Reading the interface of a nanobody designed against a DUF5069 domain-containing protein

The nanobody covers a surface of the target where helices bearing aromatic, aliphatic and charged side chains meet a short stretch of loop. All structures and outcomes here are computed, with no measured affinities behind them.

Target: MDLTKTYPRSVHDKVHGLVQIGRAIDKGYALAFGNIGEYNYDCPMDQAVFGFLGIDHEKLLERIKHAKSVAEVEAYVSEEFISKKSGAEIEQWNQQWLSHSPEGESLKYFVGLRDQVAPDRTDVTTWADLLDLDEKRTVPKREAAKV

Starting nanobody: QVQLQESGGGLVAAGGSLRLSCAASGNIRNFKGMGWYRQAPGKERELVASIDSLGFTSYADSVKGRFTISRDNAKNTVYLAMASLKPEDTAVYYCAASTKPYFGDKKPTAELFKYWGQGTQVTVSS

Here is the predicted structure of the unmutated complex.
Amino acid sequence: MDLTKTYPRSVHDKVHGLVQIGRAIDKGYALAFGNIGEYNYDCPMDQAVFGFLGIDHEKLLERIKHAKSVAEVEAYVSEEFISKKSGAEIEQWNQQWLSHSPEGESLKYFVGLRDQVAPDRTDVTTWADLLDLDEKRTVPKREAAKV
Amino acid sequence: QVQLQESGGGLVAAGGSLRLSCAASGNIRNFKGMGWYRQAPGKERELVASIDSLGFTSYADSVKGRFTISRDNAKNTVYLAMASLKPEDTAVYYCAASTKPYFGDKKPTAELFKYWGQGTQVTVSS
């Protein structure tokens, strides 16, 4: 996988029902076998899902280096980590993560990024949606923020 | 005017440690990102480490686990703690800063950084 020419999976894409982790695996695989380009493996968003699962990012990378495919890595992560969470825990984590939005000083940071990427999309208020816009994915029109 | 002032460079034996500091002064206090670049003779300038105003960090693969970037927002200062130094780390180290945000999922590019220090020499003897 060459991340100078393509994007990792969206934050919204699921592996065994869990968001974010597929994106993190894509970056790990590109680091080990391809070209990660300007992407960060173990970025703050990856750290959040690694923390939820109890994954050590260095051990995961070592496992990736010995894998024959991304599918083999996904099976390992699913069987050893994700399956130990209940469906309810996964659904709650997904909903909290996908709705994660800026507060306080991070709001100014977020608005600055949105102005660079899609200044007319003031309906986009979550980090996951903003990353999708940056990576040229279709983001549905969202409801106006509730007062 | 904004000025970036590096300090802490010098000569050190291989395996040693150094701590670089970069203080920002002037009329801009809310840098969205700060970082360290280095340039060895005959080489292109490369990102060593960066930290954004949210505290998210990025490192070059060659220094990960050996170097640590940190930031004191109150002082508008960035630090680079360098451990297990190698002769290959010999370079001029430049402090850099941006007033524009960037995605923490990516390493920032040099074009993002509008403000640069004069550089400090780090020399690692074998």

Numbering is sequential along each chain, without an antibody scheme. Edits always belong to the binder. Each mutant is built on and compared with the reference, the best design so far.

1. Problem: In CDR3, binder G104 makes a backbone hydrogen bond to target N40. Describe the change in predicted affinity from G104W. Solution: It rises, and this mutant becomes the reference. W104 keeps the bond and packs against target C43, P44 and W127, probably burying nonpolar surface that glycine cannot cover. Binder D105 loses its salt bridge to target K27 but escapes the like charge of target D46.

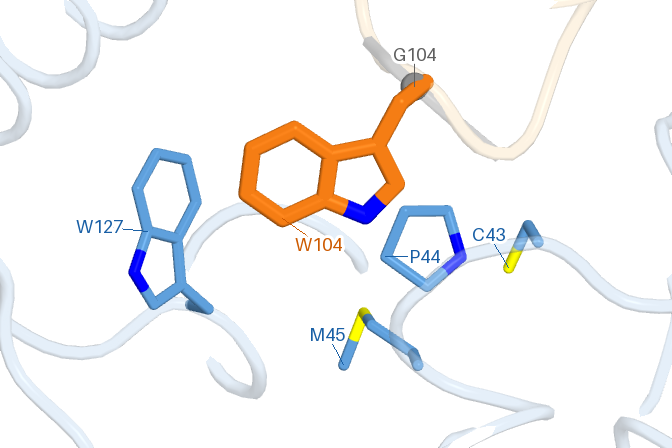
G104W beside target C43, P44, M45 and W127, with the old side chain gray, the new one orange and target residues blue. Only one of the repeated predictions is pictured each time, with dashes for its possible hydrogen bonds; the text goes by what most predictions agree on, which may be fewer bonds.

2. Problem: Binder L54 (CDR2) touches target E105, S106 and Y109, while binder F103 (CDR3) rests against target L113, V117, L130, L131 and D134. Is predicted binding stronger or weaker with L54I+F103I? Solution: Much weaker. I54 keeps the same partners, but I103 loses target V117 and L130. The smaller side chain may underfill this hydrophobic patch, though neither edit is tested alone.

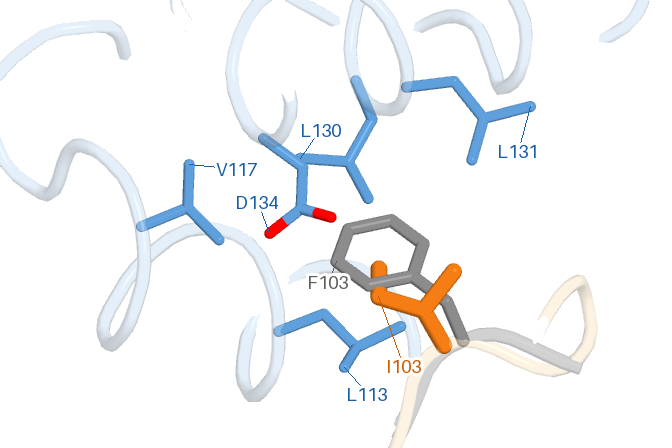
F103I with target L113, V117, L130, L131 and D134.

3. Problem: Binder D52 (CDR2) and the Y102 backbone (CDR3) meet target Y109. Binder W104 covers target C43, P44 and W127, and binder K106 (CDR3) contacts target Y39, N40 and D134. Does D52N+Y102P+W104P+K106R damage the modelled interface? Solution: Yes, predicted binding suffers badly. N52 hydrogen-bonds to target Y109 and R106 adds a salt bridge to target E135, but P104 retains only target W127. Lost packing and a loop constrained by prolines are plausible causes.

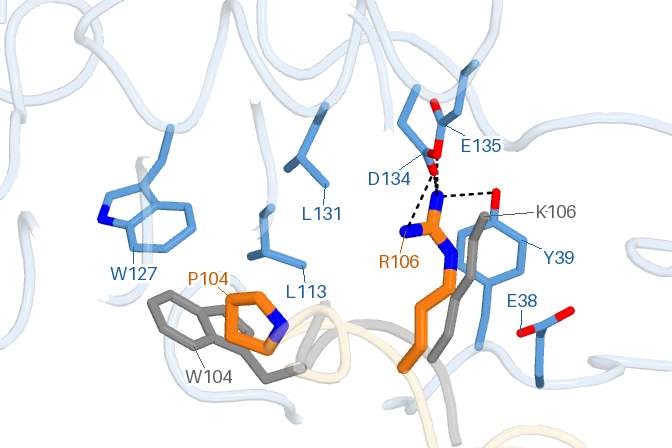
K106R and W104P with target E38, Y39, L113, W127, L131, D134 and E135.

4. Problem: In CDR1, binder K32 lies against target Y109. Is the K32F mutant expected to bind worse? Solution: No, about equally, so the reference stays. F32 touches target K108 as well as Y109. The ring may simply stand in for lysine's hydrocarbon stem.

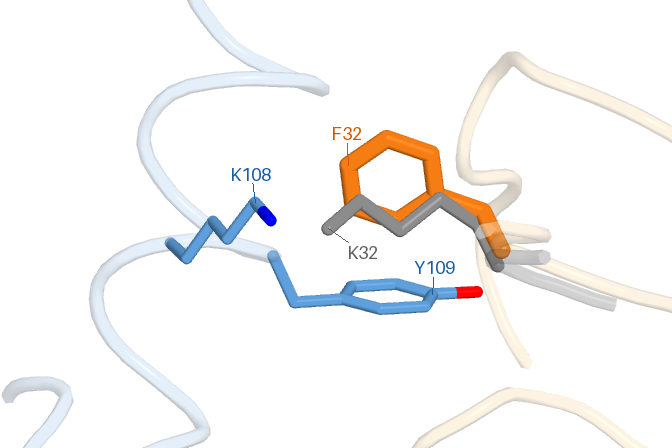
K32F with target K108 and Y109.

5. Problem: The binder's K32 side chain and Y102 backbone both contact target Y109. Does K32I+Y102L improve predicted affinity? Solution: No, it drops sharply. I32 still touches that tyrosine and L102 keeps the backbone hydrogen bond, so the contacts leave the drop unexplained.

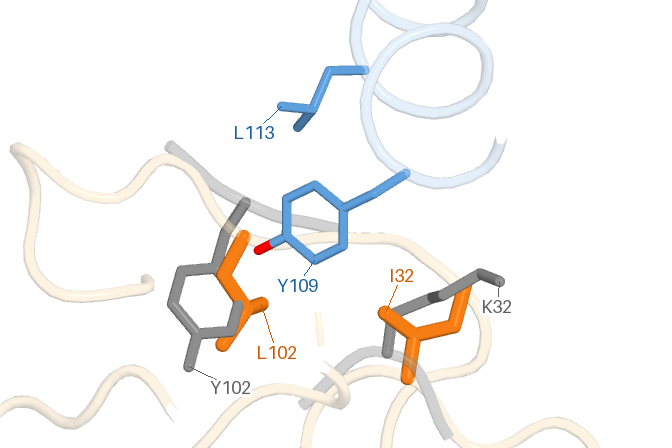
Y102L and K32I with target Y109 and L113.

6. Problem: Binder F56 (CDR2) rests on target P44. In CDR3, K100 grazes target Q116, D105 pairs with target R23, and K107 hydrogen-bonds along target E38 to N40. What does F56M+K100N+D105Y+K107N do to predicted affinity? Solution: It reduces it greatly, and the binder cannot be placed reliably. Replacing a salt-bridging aspartate with bulky tyrosine may contribute, but no single edit can be blamed.

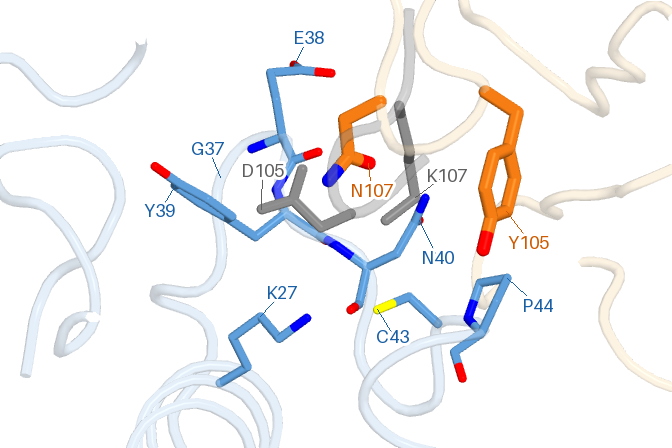
D105Y and K107N overlaid on the reference pose, with target K27, G37, E38, Y39, N40, C43 and P44.

7. Problem: Binder L54 touches target E105, S106 and Y109, and binder F56, Y102 and D105 contact target P44, Y109 and R23 respectively. Describe the change in predicted affinity from L54T+F56M+Y102F+D105H. Solution: It falls. M56 and F102 preserve their contacts, but T54 reaches only target Y109. H105 hydrogen-bonds to target D134, while the salt bridges from binder 105 to target R23 and binder K106 to target D134 disappear. Weaker charge pairing is one possible reason.

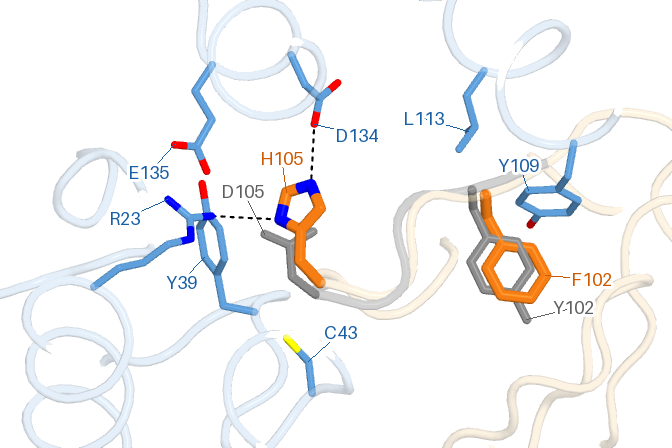
D105H and Y102F with target R23, Y39, C43, Y109, L113, D134 and E135.

8. Problem: Binder F103 sits among target L113, V117, L130, L131 and D134, while binder A110 (CDR3) has no stable contact. Is predicted binding stronger or weaker with F103E+A110P? Solution: Far weaker, with no dependable pose. A carboxylate among leucines and beside an aspartate is probably costly, although the proline could also distort the loop.

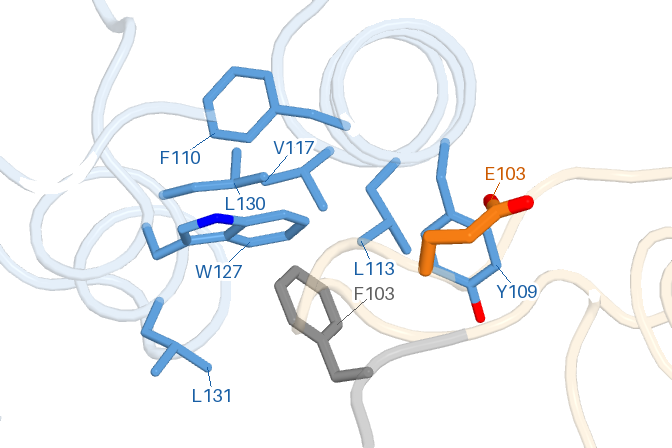
F103E overlaid on the reference pose, with target Y109, F110, L113, V117, W127, L130 and L131.

9. Problem: Binder D52 touches target Y109, and binder F56 touches target P44. Does D52N+F56Y damage the modelled interface? Solution: No, it likely benefits binding, and both edits enter the reference. Each keeps its partner, while binder W104 gains target Y109 and binder F103 loses target V117. A neutral amide may suit the tyrosine ring better than a charge does, but the contacts do not settle which edit helps.

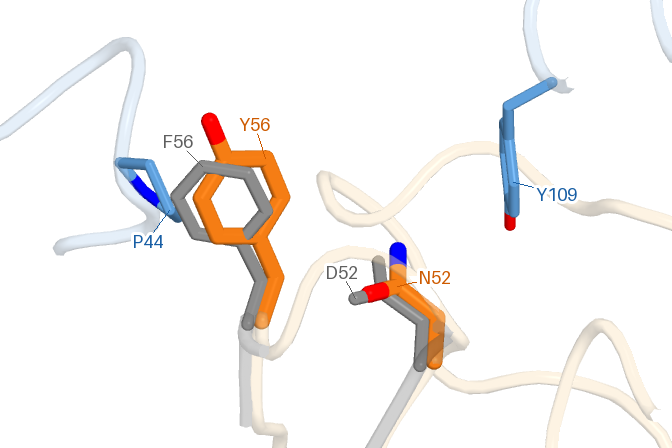
D52N and F56Y with target P44 and Y109.

10. Problem: In CDR2, binder S53 skims target Y109, L54 lies against target E105, S106 and Y109, and S58 hydrogen-bonds to target N40. The binder's Y102 backbone bonds to target Y109. Is S53A+L54V+S58N+Y102E expected to bind worse? Solution: Yes, much worse, and its placement is uncertain. Shortening leucine and adding a charge may both disturb packing around target Y109.

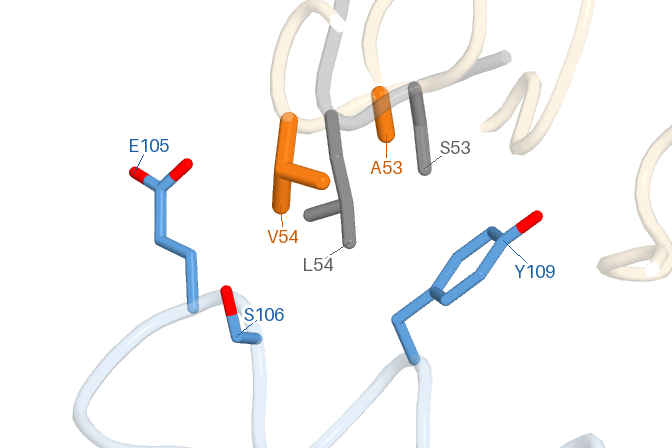
L54V and S53A with target E105, S106 and Y109.

11. Problem: Binder L54 contacts target E105, S106 and Y109, and binder K106 forms a salt bridge with target D134. Does L54K+K106D improve predicted affinity? Solution: No, it drops steeply, and no convincing pose emerges. Aspartate would face the acidic target residues E38, D134 and E135, and lysine may be hard to bury at 54.

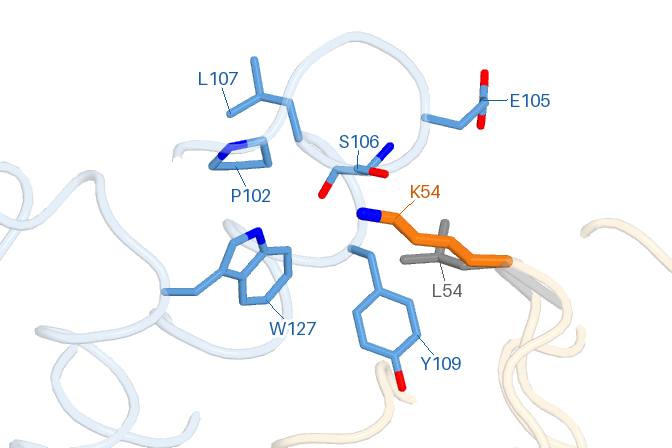
L54K overlaid on the reference pose, with target P102, E105, S106, L107, Y109 and W127.

12. Problem: Binder K32, N52, Y102 and W104 all contact target Y109, and W104 also covers target P44 and W127. What does K32L+N52T+Y102P+W104D do to predicted affinity? Solution: It reduces it severely, leaving the binding position unresolved. A small charged residue probably cannot replace tryptophan on this nonpolar surface, though the other edits may share the blame.

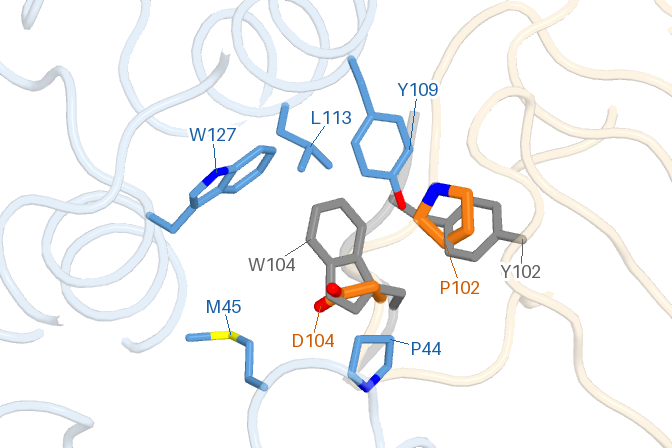
W104D and Y102P with target P44, M45, Y109, L113 and W127.

13. Problem: Binder K106 touches target E38 and Y39, bonds through its backbone to target N40, and pairs with target D134. Describe the change in predicted affinity from K106R. Solution: It holds steady, so the reference stays. Arginine reproduces these contacts, suggesting that either long, positive side chain serves.

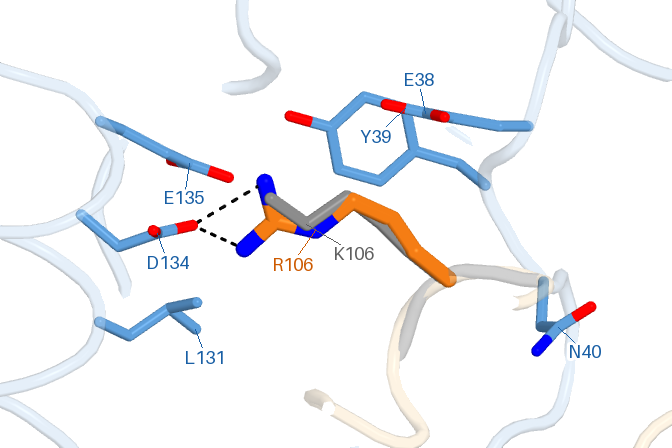
K106R with target E38, Y39, N40, L131, D134 and E135.

14. Problem: Binder K32 touches target Y109, binder S58 hydrogen-bonds to target N40, binder K106 pairs with target D134, and binder S98 (CDR3) has no lasting contact. Is predicted binding stronger or weaker with K32F+S58Y+S98A+K106R? Solution: Stronger, and this mutant becomes the reference. F32 stays on target Y109, Y58 packs against target N40, and A98 remains out of contact. R106 bridges target D134 and E135, despite nearing positive target R23. Several hydrogen bonds to target N40 are lost. K32F and K106R each changed little alone, so the gain may come from the other edits or the combination.

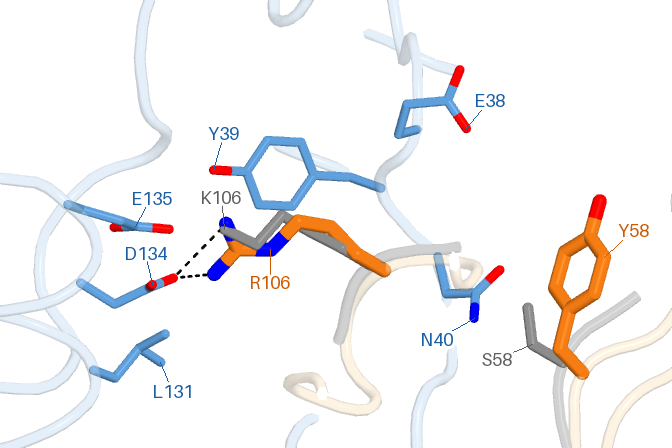
K106R and S58Y with target E38, Y39, N40, L131, D134 and E135.

15. Problem: Binder Y56 rests on target P44. Does Y56G damage the modelled interface? Solution: Yes, binding likely suffers. Glycine makes no stable contact, the binder's N52 hydrogen bond to target Y109 goes, and binder W104 leaves that tyrosine. The ring probably both covers the proline and steadies its neighbours.

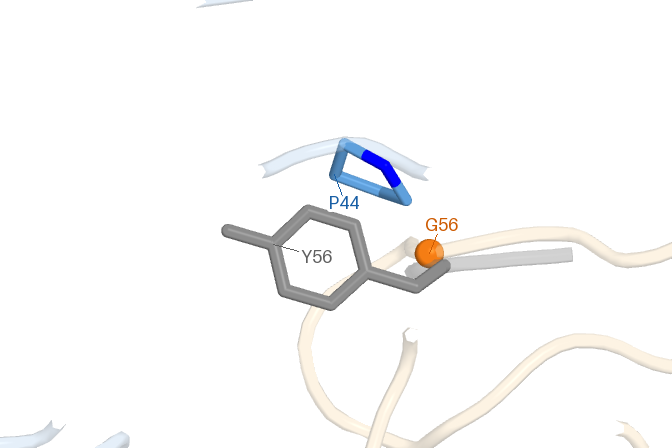
Y56G with target P44.

16. Problem: Binder A110 and F113, both in CDR3, make no consistent target contact. Is A110L+F113Y expected to bind worse? Solution: No, about equally, and the reference stays. Neither new side chain engages the target, which likely explains the result.

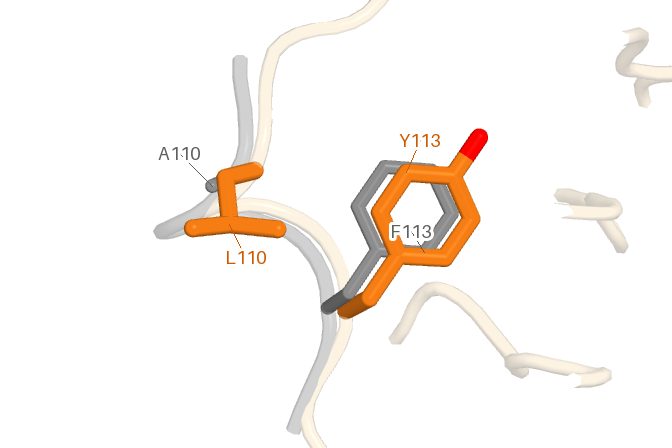
A110L and F113Y, with no target residue close enough to draw.

The best design is mutant 14, carrying K32F+D52N+F56Y+S58Y+S98A+G104W+K106R. It has a confidently modelled interface and is predicted to bind far better than the starting nanobody.

Final nanobody: QVQLQESGGGLVAAGGSLRLSCAASGNIRNFFGMGWYRQAPGKERELVASINSLGYTYYADSVKGRFTISRDNAKNTVYLAMASLKPEDTAVYYCAAATKPYFWDRKPTAELFKYWGQGTQVTVSS

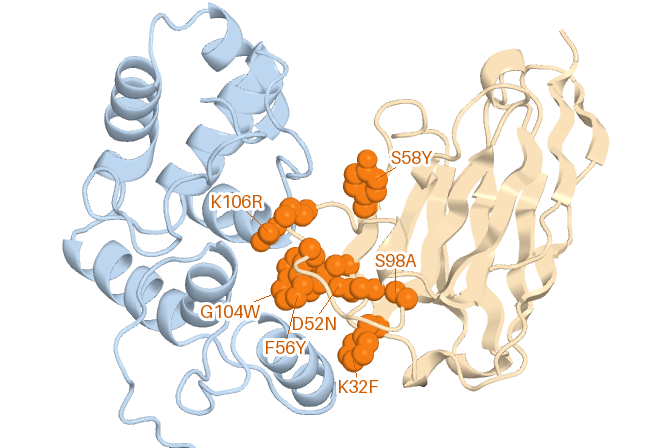
The final complex, with the target pale blue, the binder pale orange and side chains that differ from the start as orange spheres.

The predictions favor an interface carried by CDR3, with large hydrophobic side chains beside charged ones. Binder 104 suits tryptophan against target P44, Y109 and W127, and binder 103 suits phenylalanine against target L113, L130 and L131. Aspartate at binder 105 pairs with target R23, while lysine or arginine at 106 pairs with target D134. In CDR2, an aromatic ring at 56 covers target P44. Binder F32, N52, L54, P101 and Y102 surround target Y109, and binder Y58 meets target N40.

The predictions disfavor stripping the side chain from binder 56. They also argue against small or acidic residues at 103 and 104, losing the charges at 105 and 106, and replacing L54 or Y102, although those warnings all rest on mutants with several edits.